A phenylalanine on a β-strand, with a glutamate beside it and a helix nearby, marked the site for this nanobody design. The target was an AraC effector-binding domain-containing protein from Gammaproteobacteria. All the structures and binding effects described here were computed, and none was measured.

Target sequence: MKHRILELPAFDLVGMEFKPASDGSIRALWQRFLPQAPQLANRTDAQVLYGLCTHDERGEFRYIAGAQVSPAEVPPGMLQIRVPAQKYAVFVHRGTVDEMPDSFQRIYSELLALRGLEPRQAPAFERYDEHFKGPDDPASEVELYIPVY

Starting nanobody: QVQLVESGGSLVQPGGSLRLSCAASGRTSRIRVVGWFRQAPGKEREFVAAIPWYGGGPNYADSAKGRFTLSRDNTKNTVYLQMNSLKPDDTAVYYCAAQLEYRTSSTPENYDYWGQGTQVTVSS

Co-folded model of the target and the binder:
Amino acid sequence: MKHRILELPAFDLVGMEFKPASDGSIRALWQRFLPQAPQLANRTDAQVLYGLCTHDERGEFRYIAGAQVSPAEVPPGMLQIRVPAQKYAVFVHRGTVDEMPDSFQRIYSELLALRGLEPRQAPAFERYDEHFKGPDDPASEVELYIPVY
Amino acid sequence: QVQLVESGGSLVQPGGSLRLSCAASGRTSRIRVVGWFRQAPGKEREFVAAIPWYGGGPNYADSAKGRFTLSRDNTKNTVYLQMNSLKPDDTAVYYCAAQLEYRTSSTPENYDYWGQGTQVTVSS
């Protein structure tokens, strides 16, 4: 699994937050969000979606399915969240969404250390572009942005 | 499918420190969150701290904030609970647990796999 290093400026996402009690799974969140994504008037890239992995002020895990936006009003039922300026190691997951945990484990358990990279406690994210062929297609590619020092 | 083994429980003096370990084995790529809980005799299981298996950082119960530090070493599939400034009220069996889906981390019913526990005793 190859990687590249990338520093990104801060950017804004608008999307829907994972609600464990009602969604049941992150896949169910995406099913709830996807029909709404094309209707966001202020998206900066119509072909790109994000899965943001962060936490709340109490330290509880938060996941947001969203799109990058320019400043505008937030639609009802959605939230806006700022992703801070950050250095990332960017890996490409190839396979189905159900296989993505294996890619994350390999990155964190092996590849970061082998490449002299140290993970930060900052938001990570999944970036879905035109190479994503659907959650069950083994030809799908998803970029995994891992915050590093 | 996932096995969790705690270690490091011991008898310590008040004000002392102790590090607990939770080693995960089996299908560990399925883990989303590892949590620590504790149970004193005659009491219900109490949330202590939790950390996502990848990314993010730990969160703590109010009783643990400032005294306990949770960290992970993914190269060893192990989570560590560093406990400082221990008090007699910290005496309990400490359990690690794993969630296979992201759920509220402070709720024991949201955890799919549990270790057997390690005893921590803080003498008075």

Residues are numbered sequentially along each chain, without an antibody numbering scheme. The nanobody's first binding loop, CDR1, lay against the target helix, where T28 and S29 hydrogen-bonded to target Q105 and S29 also bonded to target D102. In CDR2, Y54 rested on target F104 and Y108. In CDR3, Y102 met that phenylalanine, target F61, along with F18 and I26, while binder S105 hydrogen-bonded to target E60. Every mutation below was made in the binder.

Round 1 tried S29→D + R103→Y + S105→R, and predicted affinity fell sharply from that of the starting design. Both serines had hydrogen-bonded to acidic target residues, whereas R103 had only grazed the surface. An aspartate at 29 may have been repelled by target D102, but the variant could not be placed reliably, and no single mutation could be blamed.

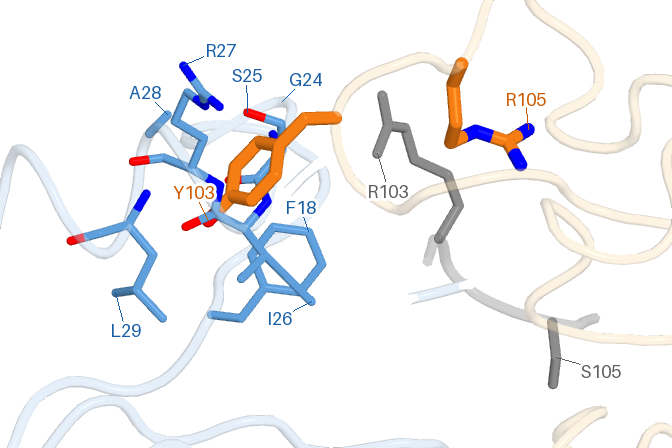
R103→Y and S105→R laid onto the earlier design's pose near target F18 and G24 to L29, with old side chains in gray, new ones in orange and target residues in blue. Here and below, any dashes link polar atoms that lie close in one sampled model; the text follows the consensus of the predictions, so the two can differ.

In round 2, G55→F amounted to a neutral change in predicted binding. The glycine had only brushed target Y108, while the new ring lay against C53, F61, F104 and Y108. The contacts did not explain why so much added packing earned nothing, and the glycine stayed.

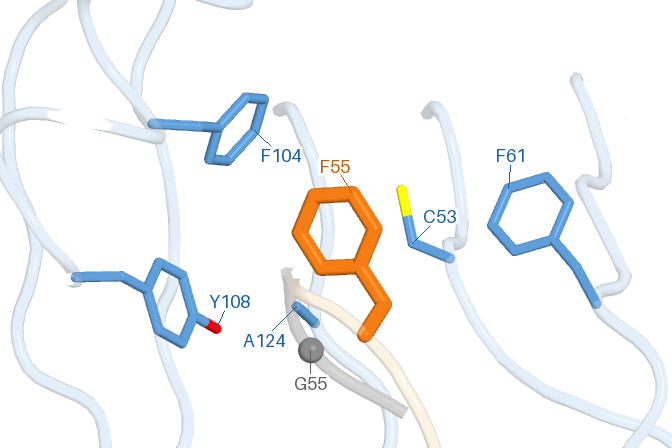
G55→F among target C53, F61, F104, Y108 and A124.

Round 3 set S29→G + T104→R + S106→D against the best design so far, and the predictions strongly favored the existing design. Binder T104 and S106 had been only loosely in touch with target E60. Glycine at 29 removed the hydroxyl that bonded to target D102, a plausible cost, though there was no dependable model of the complex to check.

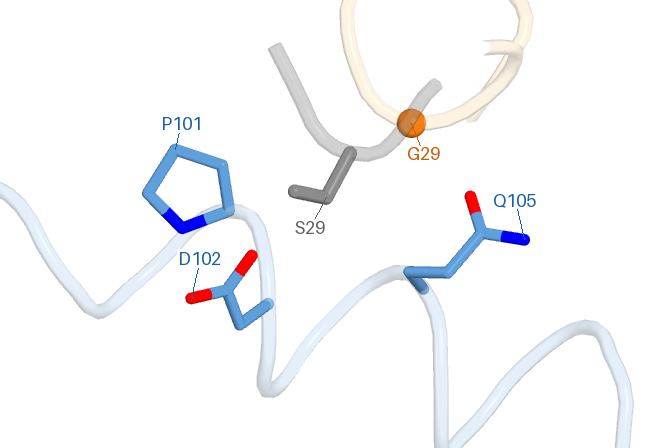
S29→G beside target P101, D102 and Q105.

With G57→Y + N59→H + S105→N in round 4, computed affinity dropped steeply. Binder G57 and N59 had sat at the fringe of the interface, near target G59. Larger residues there may have crowded the loop, or asparagine may have failed to reproduce the serine's bonding to target E60. The variant's position was too uncertain to tell.

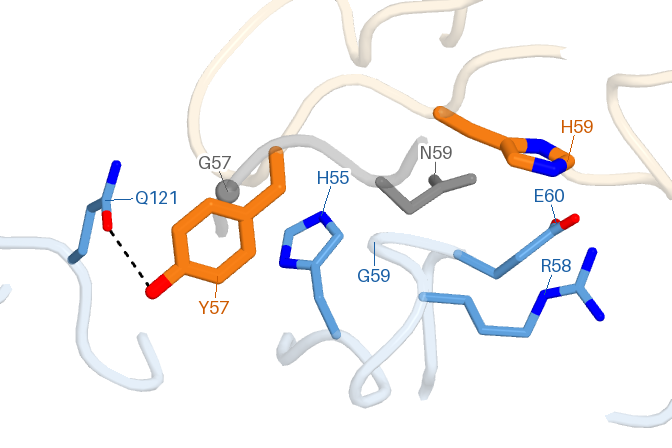
G57→Y and N59→H near target H55, R58, G59, E60 and Q121.

Round 5, T28→L + Y102→R, was a predicted setback. Leucine could not offer threonine's hydrogen bond to target Q105, and arginine brought a charge to the spot where tyrosine had met the oily side chains of target F18, I26 and F61. Either could have hurt, and no clear binding arrangement emerged.

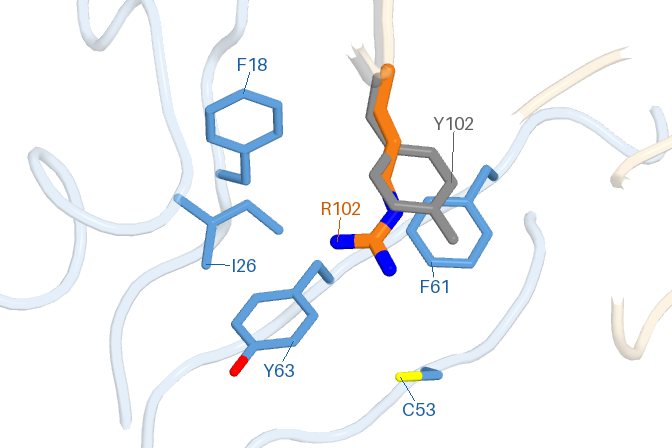
Y102→R with target F18, I26, C53, F61 and Y63.

Round 6 compared S29→N alone with the best design so far, and the variant came off worse in modelled binding. Serine had fitted closely against target P101, D102 and Q105, while the asparagine version found no convincing placement. Since asparagine can also form hydrogen bonds, this suggested that size and geometry mattered here as well as polarity.

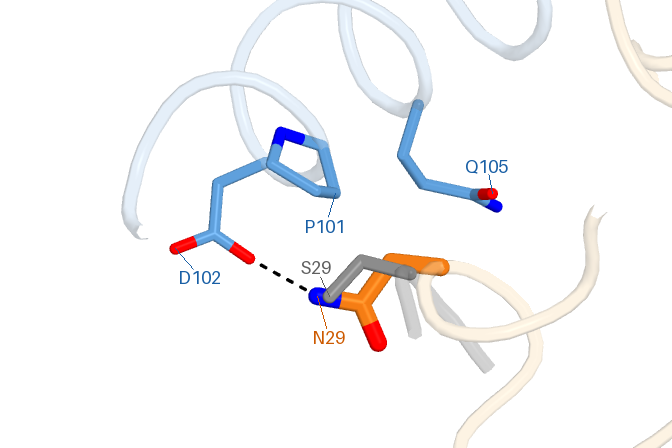
S29→N next to target P101, D102 and Q105.

For T28→I + S29→L + T104→S in round 7, expected affinity fell a long way. The CDR1 mutations replaced hydroxyl-bearing side chains with hydrocarbon, probably a poor match for target D102 and Q105. The complex was not modelled with confidence, and the effect at 104 could not be separated out.

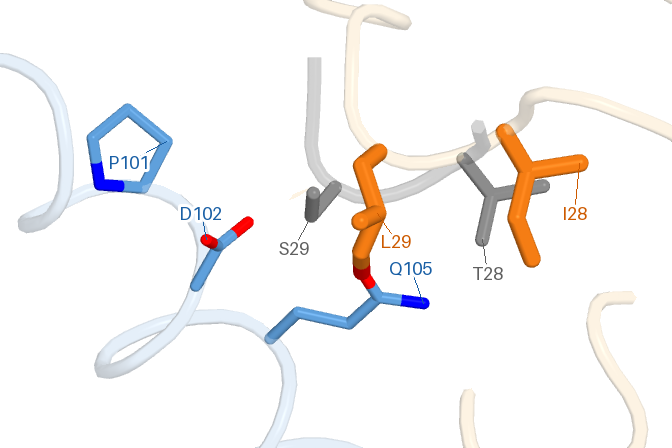
S29→L and T28→I by target P101, D102 and Q105.

Round 8, P58→Y, came out neutral in the predictions. Like the proline, the tyrosine only skimmed target G59 and Q121, so its ring apparently had little to hold on to. Binder N59 gained a hydrogen bond to target E60, but the mutation was not kept.

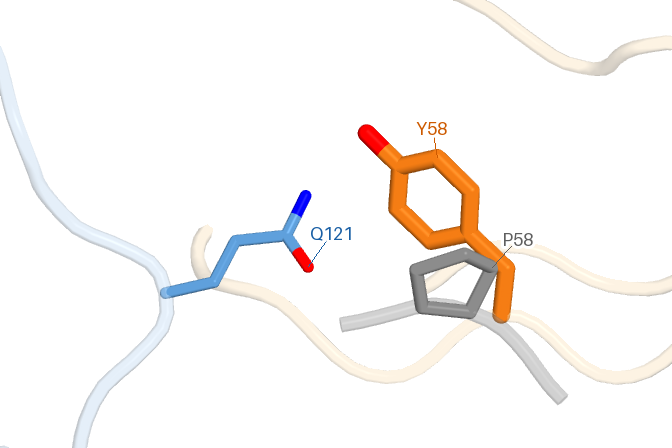
P58→Y near target Q121.

In round 9, T28→D + Y54→T + S106→G trailed the best design so far by a wide predicted margin. Threonine was probably too short to cover target F104 and Y108 as the tyrosine ring had, and aspartate may have disturbed the bond to target Q105. With no trustworthy structure for the variant, both remained guesses.

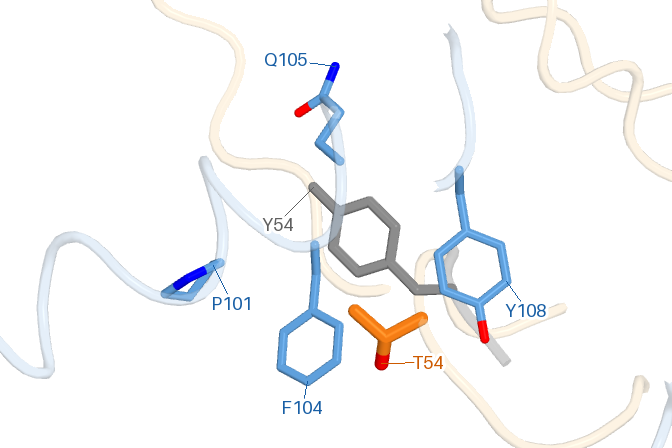
Y54→T with target P101, F104, Q105 and Y108.

Round 10 brought P52→L + G56→M + T104→S, and predicted affinity rose sharply. Proline 52 had made no lasting contact, but leucine reached target F61. Glycine 56 had merely brushed target Q121, while methionine stretched across T54, H55, Q121, A122 and P123. Position 104 stayed at the edge of target E60, and binder N74 lost its packing against target S109. The new nonpolar contact from CDR2 was the likeliest source of the gain, although no mutation was tested alone. All three were carried forward.

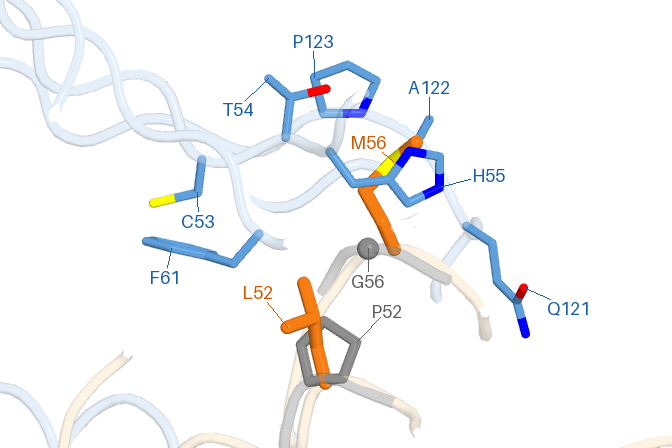
G56→M and P52→L among target C53, T54, H55, F61 and Q121 to P123.

Round 11 added Y102→M, a computed improvement that was also kept. By then the tyrosine was packing only against target F61, whereas methionine touched C53, F61 and R62. Binder V33 and N59 also closed in on F61, and binder L52 reached target C53, though N59 gave up a hydrogen bond to the backbone of target G59. A slimmer, more flexible side chain may have let its neighbors settle around the target's ring.

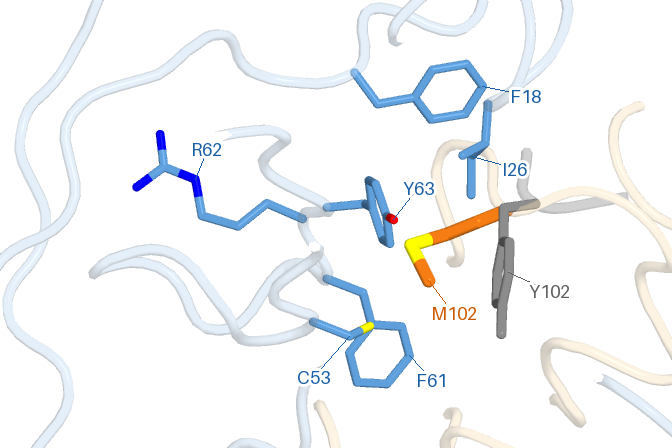
Y102→M with target F18, I26, C53, F61, R62 and Y63.

Round 12 matched M56→I + M102→L against the best design so far, and the predicted advantage went to the variant. Isoleucine kept methionine's contacts with target T54, H55, A122 and P123, added F61, and formed a backbone-to-backbone hydrogen bond with A122. Its branched side chain may have steadied the loop, since the backbone of binder P58 now bonded to target H55 too. Leucine 102 traded the previous contacts for target F18, and binder R103 stopped packing against target P20. The two mutations shared the credit and went forward together.

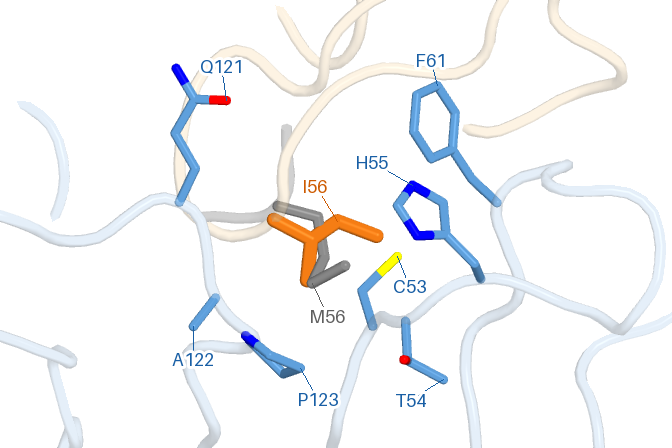
M56→I among target C53, T54, H55, F61 and Q121 to P123.

With Y54→F + I56→G in round 13, modelled affinity stayed about level, and the pair was not adopted. Phenylalanine covered target F104, Q105 and Y108 just as tyrosine had, suggesting that the ring mattered more than its hydroxyl. Glycine lost isoleucine's packing but retained the backbone bond to target A122. Elsewhere, binder S29 and P58 lost backbone hydrogen bonds, while binder L102 and R103 picked up target F61 and P20 respectively, which may have balanced the losses.

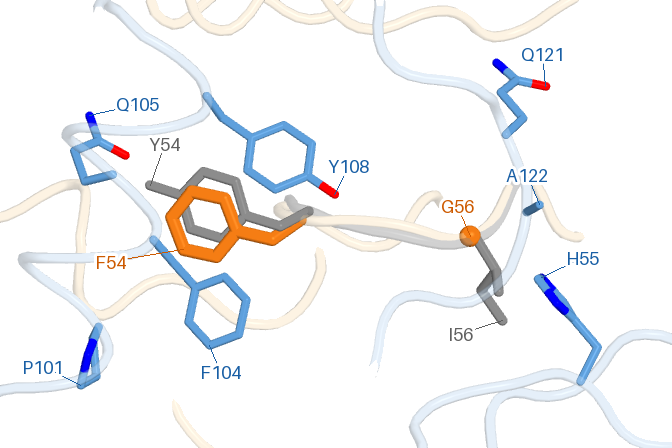
I56→G and Y54→F near target H55, F104, Q105, Y108, Q121 and A122.

Round 14, R32→Y + Y54→P, was a major setback for predicted binding. R32 had been only marginally in contact with target I26, C53 and Y63. Proline at 54 removed the aromatic ring from the target helix and may also have bent CDR2, but the variant had no reliable placement, and a bulky ring at 32 could have contributed as well.

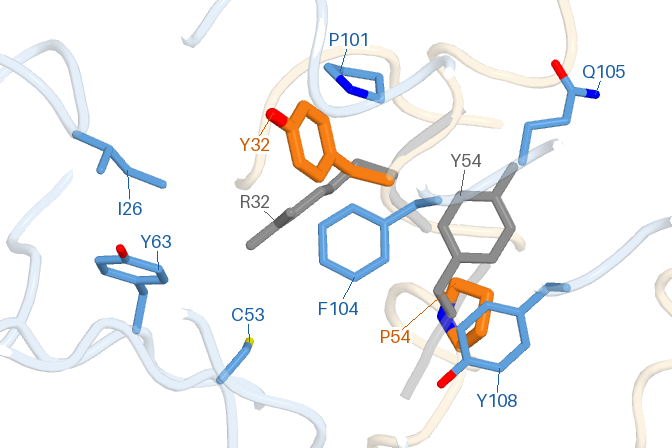
Y54→P and R32→Y laid onto the earlier design's pose, with target I26, C53, Y63, F104, Q105 and Y108.

In round 15, G57→Y lost heavily to the best design so far in computed binding. The glycine's backbone had been hydrogen-bonded to target H55, and the tyrosine version could not be positioned with any certainty. This turn of the loop probably needed glycine's small size or backbone freedom, a reading also consistent with round 4.

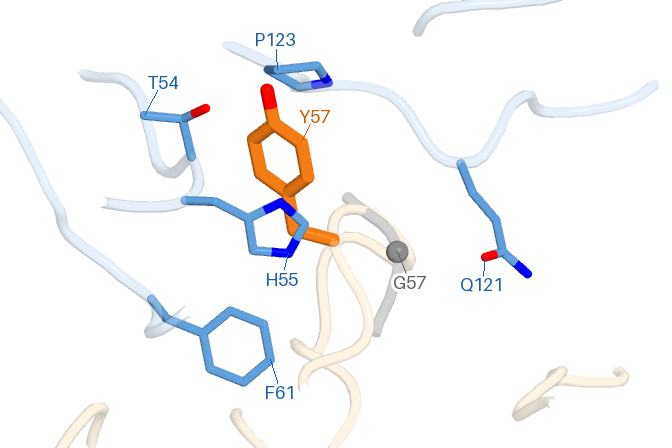
G57→Y laid onto the earlier design's pose, near target T54, H55, F61, Q121 and P123.

For G55→N + P58→T + S104→T in round 16, predicted affinity plunged. The backbones of G55 and P58 had bonded to target Y108 and H55 respectively, while S104 had hardly touched E60. A change in the shape of CDR2 was a reasonable suspect, though the model was too uncertain to show one.

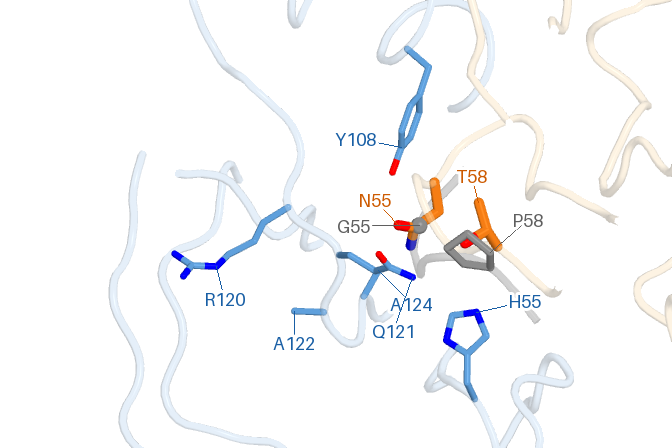
G55→N and P58→T with target H55, Y108, R120, Q121, A122 and A124.

Round 17, L52→V + L102→I, proved a large predicted step backward. Valine kept target F61 but no longer reached C53, and isoleucine touched both F18 and F61. The whole nanobody shifted, gaining contacts through its W53, Y54 and N59 but losing the hydrogen bonds from its T28 and S29 to target Q105 and D102. Both new side chains branch closer to the backbone than leucine does, which may have altered the fit enough to pull CDR1 out of place.

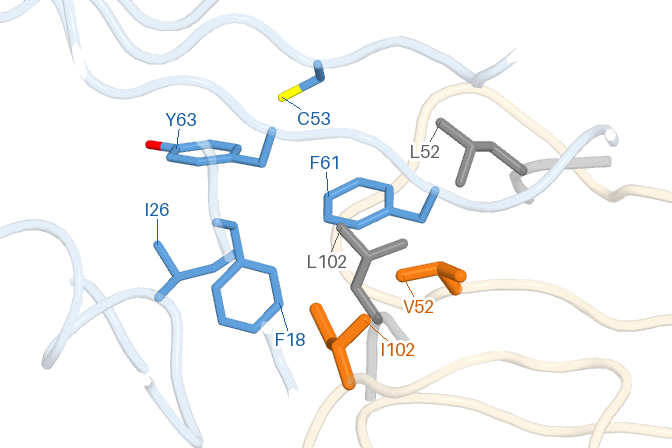
L102→I and L52→V among target F18, I26, C53, F61 and Y63.

Round 18 weighed P58→L against the best design so far, and predicted binding was far better with the proline. Its backbone had bonded to target H55, and the leucine variant had no well-defined position. Tyrosine had been tolerated here in round 8, before that bond existed, so proline's rigidity may have become important only once CDR2 lay closely against the target.

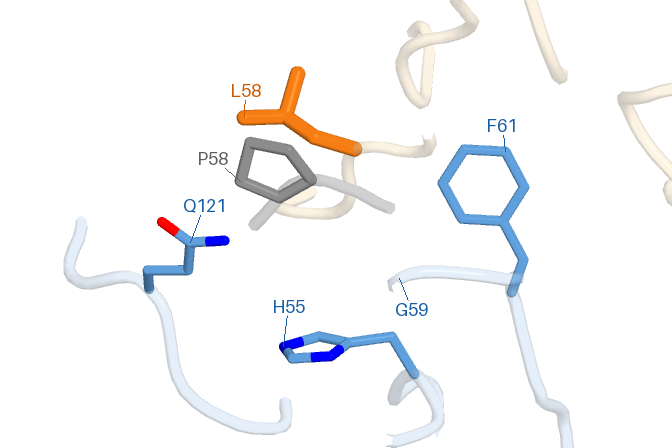
P58→L near target H55, G59, F61 and Q121.

The best design overall was the one from round 12, which differed from the start by P52→L + G56→I + Y102→L + T104→S. It was predicted to bind far better than the starting nanobody, and its interface was modelled with confidence.

Final nanobody: QVQLVESGGSLVQPGGSLRLSCAASGRTSRIRVVGWFRQAPGKEREFVAAILWYGIGPNYADSAKGRFTLSRDNTKNTVYLQMNSLKPDDTAVYYCAAQLELRSSSTPENYDYWGQGTQVTVSS

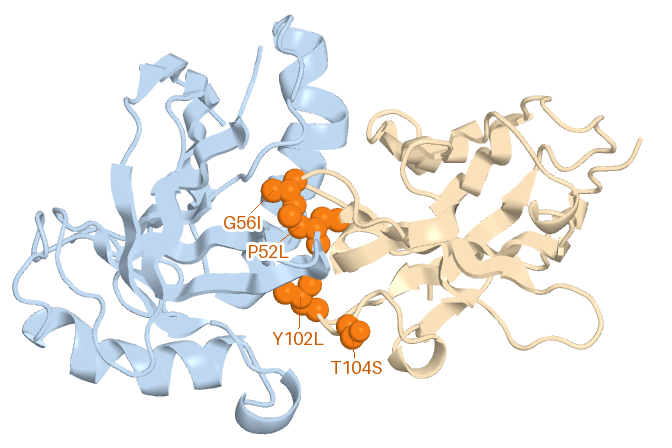
The whole final complex, with the target in pale blue, the binder in pale orange and the side chains that differ from the start as orange spheres.

Against this target, the predictions favored a binder that surrounded target F61 and its neighbors with well-fitted nonpolar side chains. Leucine at binder 52 covered F61 and C53, leucine at 102 reached F18, and isoleucine at 56 spanned F61 and the loop around A122, although glycine there was tolerated alongside Y54→F. On the target helix, they favored an aromatic ring at binder 54 and small hydroxyl-bearing residues at 28 and 29, with the clearest evidence for S29. Binder S105 supplied the hydrogen bonding to target E60, though it was never changed alone.

The predictions also favored keeping binder G57 and P58, whose backbones held target H55 in the final interface. The changes to avoid were bulk at 57, replacement of S29 and, judging from combined mutations, loss of the aromatic ring at 54, a charge at 102, or swapping both leucines for β-branched residues.